An exposed tryptophan sits at one end of this site on ATP phosphoribosyltransferase, and a helical stretch of aliphatic and charged side chains runs from it to an arginine in a loop. A 91-residue minibinder lies against this surface through its first and third helices. All structures and binding changes described here are computational predictions, unconfirmed by measurement.

Target sequence: MKIVDIITESSTKLIANKKSWAEPDKRNDIQEIKTLLLAVIEARGKVLIDLNVHEKNLDAVIEALPAMKKPTVSKLYKSDYYAVETVISKNNINILIPKLKAMGAEDILELDISKIVH

Starting binder: HSAREMMYEFVDPVLRMASRLVPSLFRDAEDPDEVRRVSRVESALQNAQSALRTAQRLDTERSVDALTAALKNLYNALDQFEEEQDAAAAQ

Modelled complex:
């Protein structure tokens, strides 16, 4: 009787331990924390750049962007101008903005990013 | 609100979530190896909490860079904890 009780208690404890880690509650909590941490980490040191540029300068401006992804490019209504939007690193922003302006970029906005979720 | 203030406002509750999680991980730890794995997460959390307090006080780019590094370390500690727990469960 004692031996059977001890074995049963030990088996129940082992099963509960494996079930506890495999349970979605703690794994989900860890994943939620990781997702939020990564979102803040990925946004740090990056900005959204928004500018307007004439079509004659568009390709040059896009080539000058150290973009992580291809920029969003939108033609302006009844205009030869395009709006260009992209996420870039802050590392060279102070050099980049004057360069873009010299290449014909206008209305250059630098917007802070609080989170980036990929 | 500045970008740094928005960061502090977002990070503070995330670290509070982790602060509630760690004691529950210690409660469920069955052996000294699991306690050590939880302890590494706890250390990374304590460092991130300290870095947040410092960044809120100093509010400089350097202090926020240190906070970001501590957040990366916490992320990696959580990721390593999951990996090590999965490996232990498979044995």
């Amino acid at each position: 009787m004692k031996i059977v009780d001890i074995i049963t208690e030990s088996s129940t404890k082992l099963i509960a331990n494996k079930k506890s880690w495999a349970e979605p509650d703690k794994r989900n909590d860890i994943q939620e924390i990781k997702t939020l941490l990564l979102a803040v980490i990925e946004a740090r040191g990056k900005v959204l750049i928004d500018l307007n540029v004439h079509e004659k300068n568009l390709d040059a401006v896009i080539e000058a962007l150290p973009a992580m992804k291809k920029p969003t490019v939108s033609k302006l209504y009844k205009s030869d101008y395009y709006a260009v939007e992209t996420v870039i690193s802050k590392n060279n922003i102070n050099i980049l903005i004057p360069k873009l302006k010299a290449m014909g970029a206008e209305d250059i906005l630098e917007l802070d990013i609080s989170k980036i979720v990929h | 609100h500045s970008a740094r203030e928005m960061m502090y406002e977002f990070v503070d509750p995330v670290l509070r979530m982790a602060s509630r999680l760690v004691p529950s991980l210690f409660r469920d730890a069955e052996d000294p190896d699991e306690v050590r794995r939880v302890s590494r997460v706890e250390s990374a959390l304590q460092n991130a909490q300290s870095a947040l307090r410092t960044a809120q006080r100093l509010d400089t780019e350097r202090s926020v860079d240190a906070l970001t590094a501590a957040l990366k370390n916490l992320y990696n500690a959580l990721d390593q904890f999951e990996e090590e727990q999965d490996a232990a469960a498979a044995q």

Every edit is made in the binder, on the best design so far, called the incumbent.

## Design 1

The edits are methionine 17 to arginine, alanine 18 to glutamine and leucine 78 to lysine. Met17 rests on target Glu32, Ile33 and Leu36, Ala18 grazes Ile33, and Leu78 contacts Ile30, Ile33 and Lys34. The predicted verdict is a greatly impaired binder, so the starting design stays. No reliable bound arrangement emerges. Placing charged and polar groups against a hydrophobic patch is probably costly, though no single edit can be blamed.

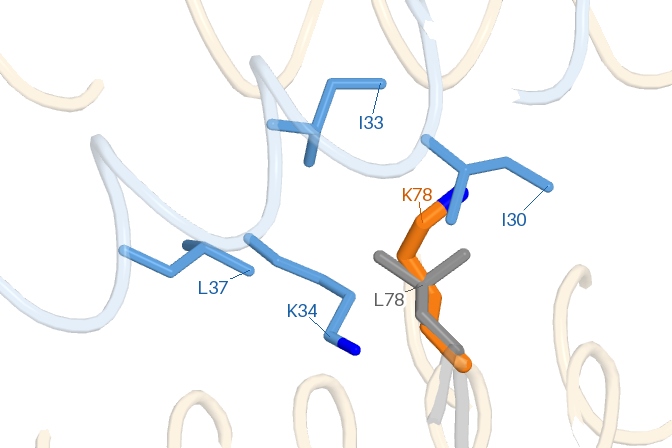
Leucine 78 to lysine, overlaid on the earlier pose (old side chain gray, new orange), with target Ile30, Ile33, Lys34 and Leu37 in blue. Only one of the repeated predictions is pictured each time, with dashes for its possible hydrogen bonds; a bond that most other predictions lack is treated as absent in the text.

## Design 2

This design changes valine 14 to isoleucine, threonine 68 to glutamate and tyrosine 75 to alanine. Val14 touches target Leu36 and Leu37, Thr68 meets Arg44, and Tyr75 covers Lys34, Leu37 and Leu38. Affinity is estimated to be far higher, and all three edits are carried forward.

Ile14 keeps the same partners, Ala75 retains the leucines, and Glu68 lies against Ile41 while forming a salt bridge to Arg44. Binder Met7 and Ala18 settle onto Arg44 and Ile33, respectively, while Phe10 leaves Lys115 and Val11 leaves Val40. The added charge pair is a plausible source of the gain, but it is not tested alone.

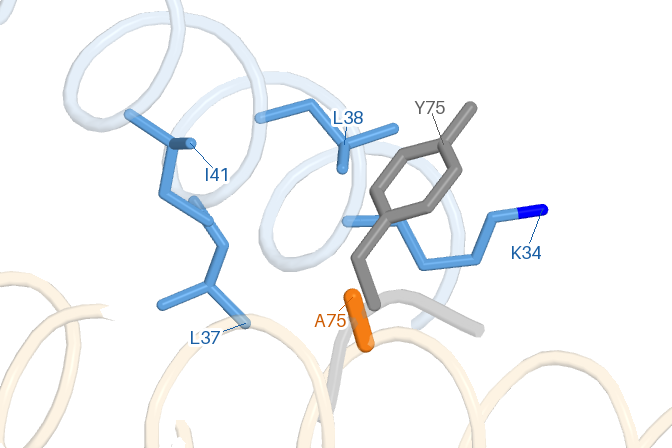
Tyrosine 75 to alanine, with target Lys34, Leu37, Leu38 and Ile41.

## Design 3

The edit is glutamine 80 to arginine, at a third-helix position without lasting target contact. Predicted binding persists essentially unchanged, and the incumbent stays. Arginine finds no partner either, which likely explains the indifference.

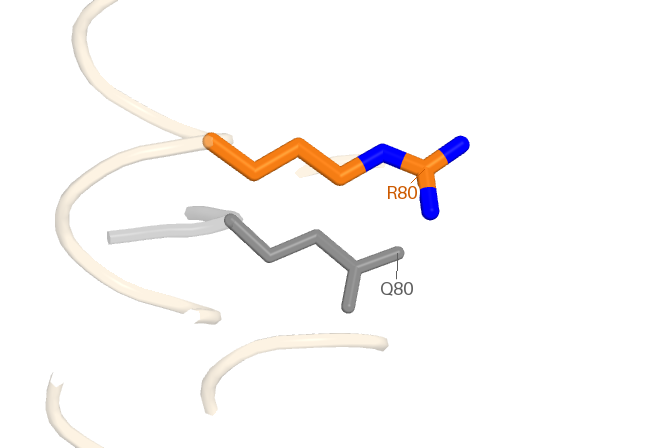
Glutamine 80 to arginine, with no target residue near enough to draw.

## Design 4

The edit is phenylalanine 10 to glutamine, in the first helix, where the ring rests on target Ser114. The computed verdict is an improved binder, which becomes the incumbent. Gln10 contacts Val40 and Ser114 and hydrogen-bonds to Lys115, while binder Met6 gains Ser114. This polar edge of the site seems better served by an amide, which can hydrogen-bond, than by a hydrophobic ring.

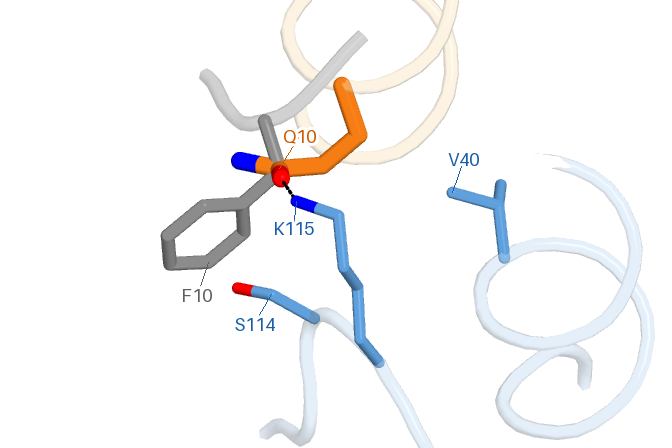
Phenylalanine 10 to glutamine, with target Val40, Ser114 and Lys115.

## Design 5

Changing aspartate 28 to glutamine replaces a first-helix residue that forms a salt bridge with target Lys26. Estimated affinity is close to that of the incumbent, which is retained. Gln28 only brushes Asn17, Ser20 and Lys26, suggesting that this peripheral bridge contributes little.

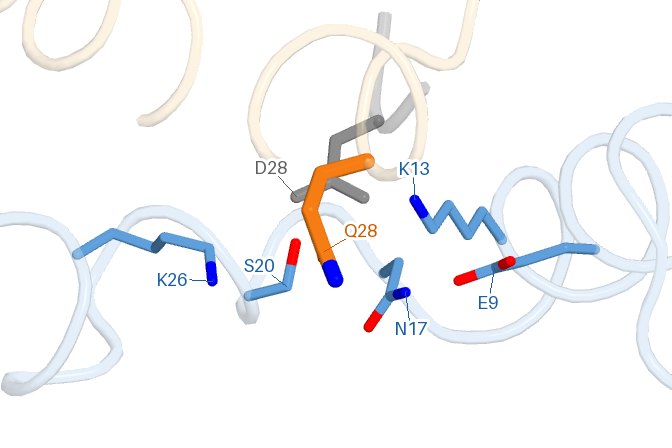
Aspartate 28 to glutamine, with target residues including Asn17, Ser20 and Lys26.

## Design 6

The edits are serine 24 to glutamate, glutamine 46 to arginine and alanine 75 to tyrosine. Ser24 grazes target Lys26, Gln46 has no stable partner, and Ala75 touches Leu38. Modelled binding stays about level, and none is kept.

Glu24 pairs with Lys26 but approaches the like-charged Asp29, Arg46 remains unengaged, and Tyr75 contacts Lys34 and Leu38. The tolerated return of tyrosine hints that its removal was not the main benefit in design 2.

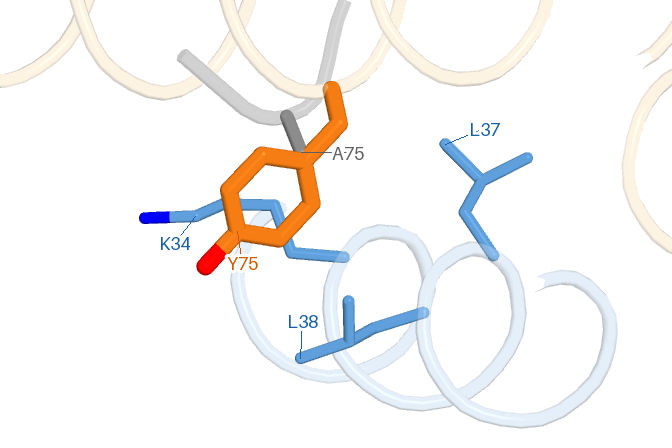
Alanine 75 to tyrosine, with target Lys34, Leu37 and Leu38.

## Design 7

This design changes isoleucine 14 to tryptophan, aspartate 28 to threonine and glutamate 30 to tryptophan. Ile14 sits on target Leu36 and Leu37, Asp28 pairs with Lys26, and Glu30 skims Asn17. The predicted verdict is a severely impaired binder, and the edits are dropped.

Trp14 additionally reaches Ile33, but binder Met17 loses Leu36 and Leu21 loses Ile33. Thr28 gives up the salt bridge, and Trp30 hardly engages. The bulky ring at position 14 may pry its neighbors off the target, although the other edits could contribute.

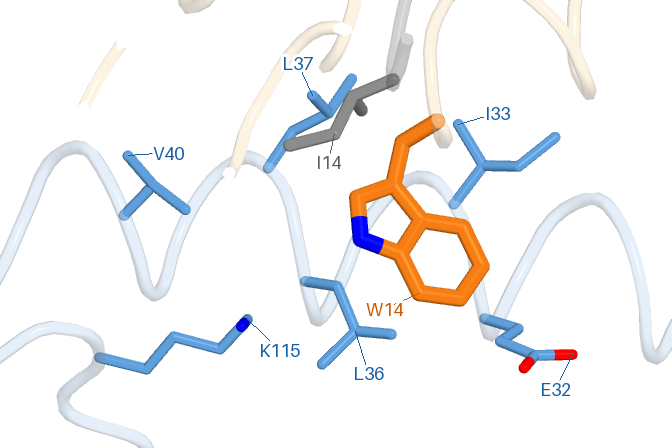
Isoleucine 14 to tryptophan, with target residues including Ile33, Leu36 and Leu37.

## Design 8

Here serine 24 to glutamate is the only edit, replacing a faint contact with target Lys26. Affinity is estimated to be near the incumbent's, and serine stays. Glu24 again bridges to Lys26 close to Asp29, which binder Leu21 now touches. Attraction and repulsion may roughly cancel.

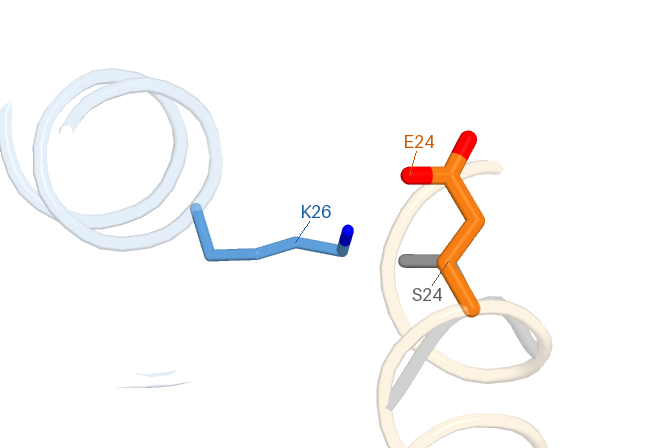
Serine 24 to glutamate, with the old binder overlaid on the new pose beside target Lys26.

## Design 9

The edits are glutamate 34 to lysine, leucine 74 to isoleucine and phenylalanine 81 to lysine. Binder Glu34 has no persistent contact, Leu74 meets target Leu37, and Phe81 lies on Trp21 and Ile30. Binding is predicted to remain much the same, so the incumbent stands.

The binder's new Lys34 pairs with target Glu23, Ile74 keeps Leu37, and Lys81 merely grazes Lys19. Binder Asp79 loses its packing against target Lys34, and Glu82 loses Ile30 and Gln31. The new bridge may offset these losses.

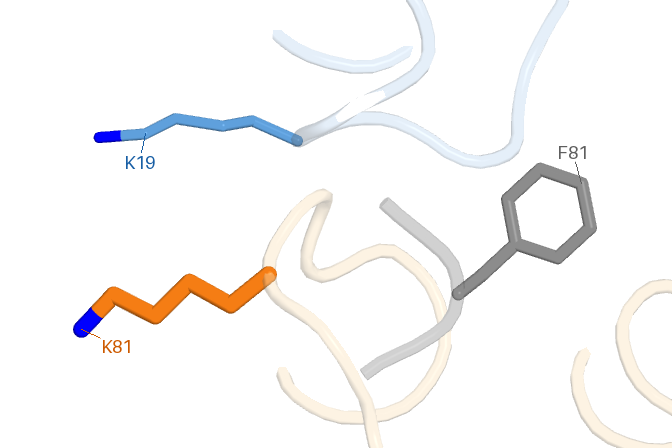
Phenylalanine 81 to lysine, with the old binder overlaid on the new pose beside target Lys19.

## Design 10

The edit is leucine 21 to phenylalanine, at a first-helix position resting on target Ile30 and Ile33. The computed verdict is an equivalent binder, and leucine is retained. Phe21 keeps both isoleucines and extends to Lys26 and Asp29, while binder Glu82 loses Ile30. The ring apparently fits, but its extra reach is toward charged residues that may offer it little.

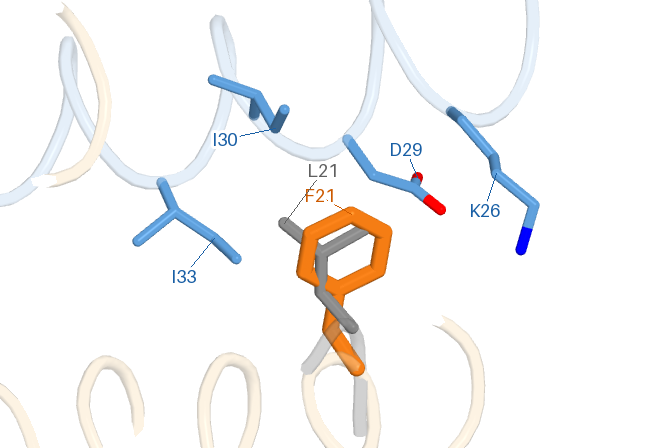
Leucine 21 to phenylalanine, with target Lys26, Asp29, Ile30 and Ile33.

## Design 11

This design changes glutamine 10 to phenylalanine, isoleucine 14 to valine and aspartate 59 to asparagine. Gln10 contacts target Val40 and Ser114 and hydrogen-bonds to Lys115, Ile14 touches Leu36 and Leu37, and Asp59 is an unengaged loop residue. Estimated affinity is far lower than that of the incumbent, which stays.

Phe10 leans on Ser114 and Lys115 without the hydrogen bond or Val40. Val14 keeps its partners, and Asn59 gains none. Design 4 makes the loss of glutamine the likeliest cause, though it may not explain the whole drop.

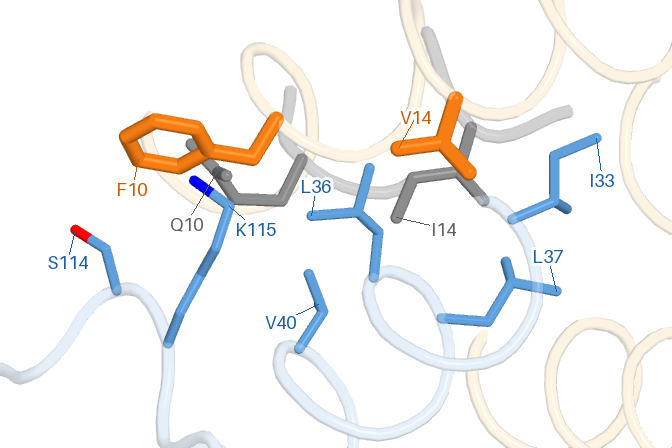
Isoleucine 14 to valine and glutamine 10 to phenylalanine, with target residues including Leu36, Leu37, Val40, Ser114 and Lys115.

## Design 12

Changing aspartate 79 to glutamate lengthens a third-helix side chain that forms a salt bridge with target Lys34. Modelled binding shows no real change, and aspartate stays. Glu79 hardly reaches the lysine, so this bridge also appears dispensable.

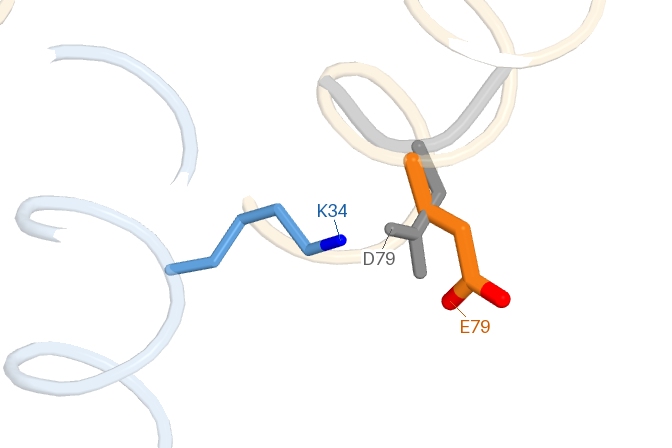
Aspartate 79 to glutamate, with target Lys34.

## Design 13

The edits are methionine 6 to tyrosine, glutamate 30 to isoleucine and glutamate 82 to tryptophan. Met6 lies along target Asp112, Ile113 and Ser114, and Glu30 skims Asn17. Glu82 contacts Trp21 and Ile30, pairs with Arg27 and hydrogen-bonds to Gln31. The predicted verdict is an impaired binder, which is set aside.

Tyr6 hydrogen-bonds to Ser114 but loses Ile113, the binder's Ile30 brushes target Leu14, and Trp82 touches only Arg27. Losing the polar network around Glu82 is a reasonable explanation, though that edit is not isolated.

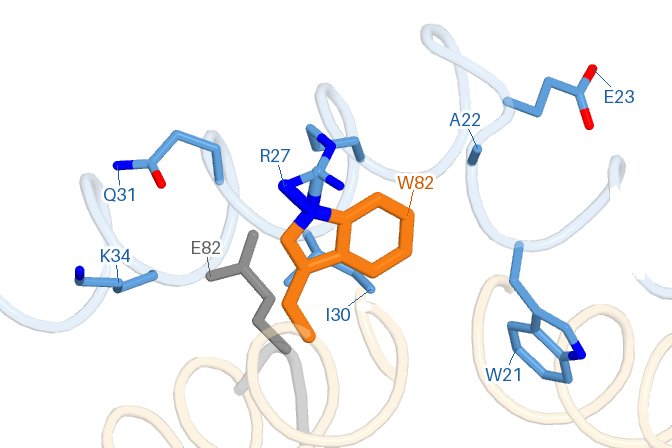
Glutamate 82 to tryptophan, with target residues including Trp21, Arg27, Ile30 and Gln31.

## Design 14

The sole edit is isoleucine 14 to valine, over target Leu36 and Leu37. Estimated affinity is comparable to the incumbent's, and isoleucine stays. Val14 holds both leucines and touches Ile33. Either branched side chain seems adequate, which points away from this position as the driver in designs 2 and 11.

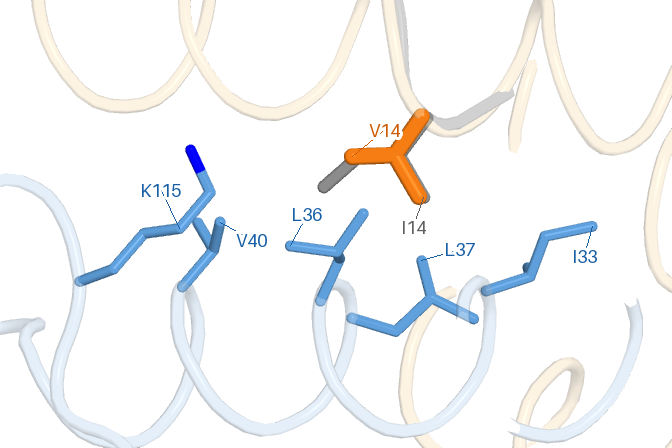
Isoleucine 14 to valine, with target residues including Ile33, Leu36 and Leu37.

## Design 15

The edit is glutamine 85 to proline, late in the third helix, where glutamine rests on target Trp21. Predicted binding holds about steady, and the edit is not kept. Pro85 makes no lasting contact and the binder shifts. Its Asp86 loses the bridge to Arg27, while Leu21 and Asp28 gain packing against target Asp29 and Lys26, respectively. Proline may be tolerated because it lies so near the chain's end.

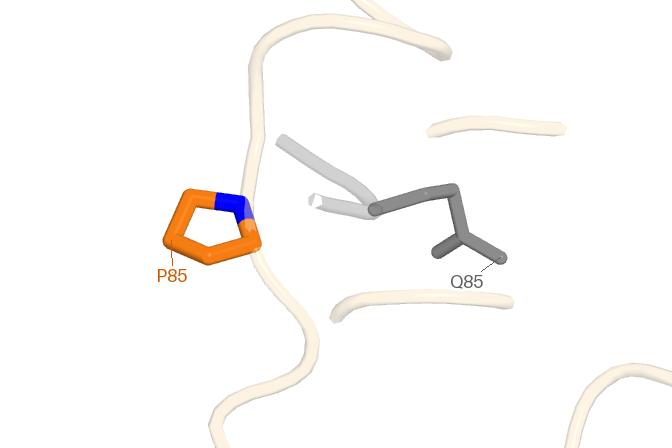
Glutamine 85 to proline, with the old binder overlaid on the new pose and no target residue near enough to draw.

## Design 16

Changing alanine 3 to glutamate alters an N-terminal position that just reaches target Lys90. The computed verdict is an equivalent binder, so alanine remains. Glu3 forms a salt bridge with Lys90 and a hydrogen bond to the Gly45 backbone. These bonds bring no evident gain, perhaps because water competes well for them.

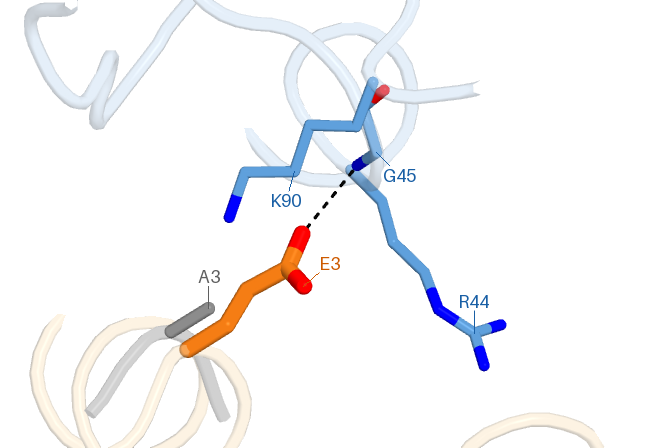
Alanine 3 to glutamate, with target Arg44, Gly45 and Lys90.

## Design 17

The edit is lysine 72 to glutamate, at a third-helix position against target Ile41. Affinity is estimated to be similar to that of the incumbent, which is retained. Glu72 also rests on Ile41, suggesting that the aliphatic stem matters more here than the charge.

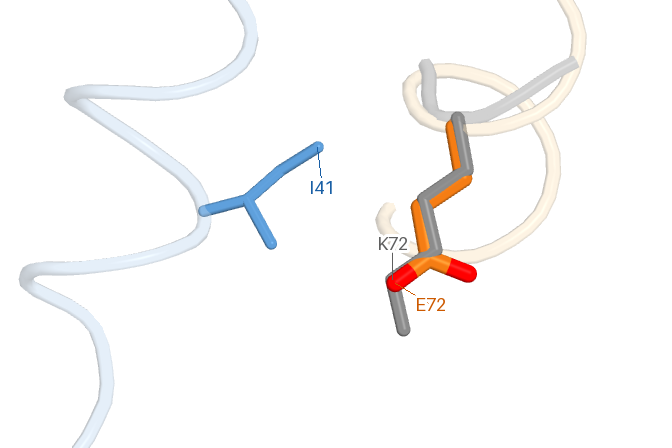
Lysine 72 to glutamate, with target Ile41.

## What the predictions favor

The best overall is design 4, which carries Gln10, Ile14, Glu68 and Ala75 and is predicted to bind far better than the starting design.

Final binder: HSAREMMYEQVDPILRMASRLVPSLFRDAEDPDEVRRVSRVESALQNAQSALRTAQRLDTERSVDALEAALKNLANALDQFEEEQDAAAAQ

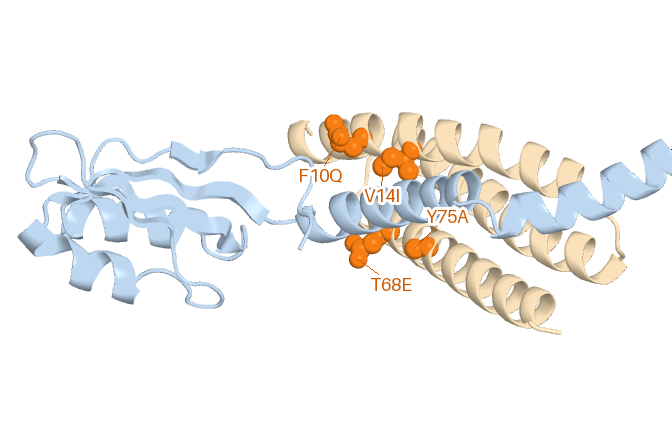
The final complex, with the target pale blue, the binder pale orange and side chains that differ from the start as orange spheres.

The predictions favor a hydrophobic center, with binder positions 14, 17, 18, 21, 71, 74 and 78 covering target Ile30, Ile33, Leu36, Leu37 and Ile41. Valine or isoleucine suits position 14, and leucine or phenylalanine suits position 21. Designs that put charges into this center, or tryptophan at position 14, fare much worse, although each carries several edits.

Around the center, the models favor matched polar groups. The clearest case is glutamine at binder position 10, hydrogen-bonded to target Lys115, where phenylalanine is best avoided. With less certainty, they favor Glu68 joining Glu61 and Asp65 around target Arg44, and Glu82 meeting Arg27 and Gln31 beside Trp21. Position 75 appears to accept alanine or tyrosine. Adding or removing peripheral salt bridges to target Lys26, Lys34 or Lys90 makes little predicted difference.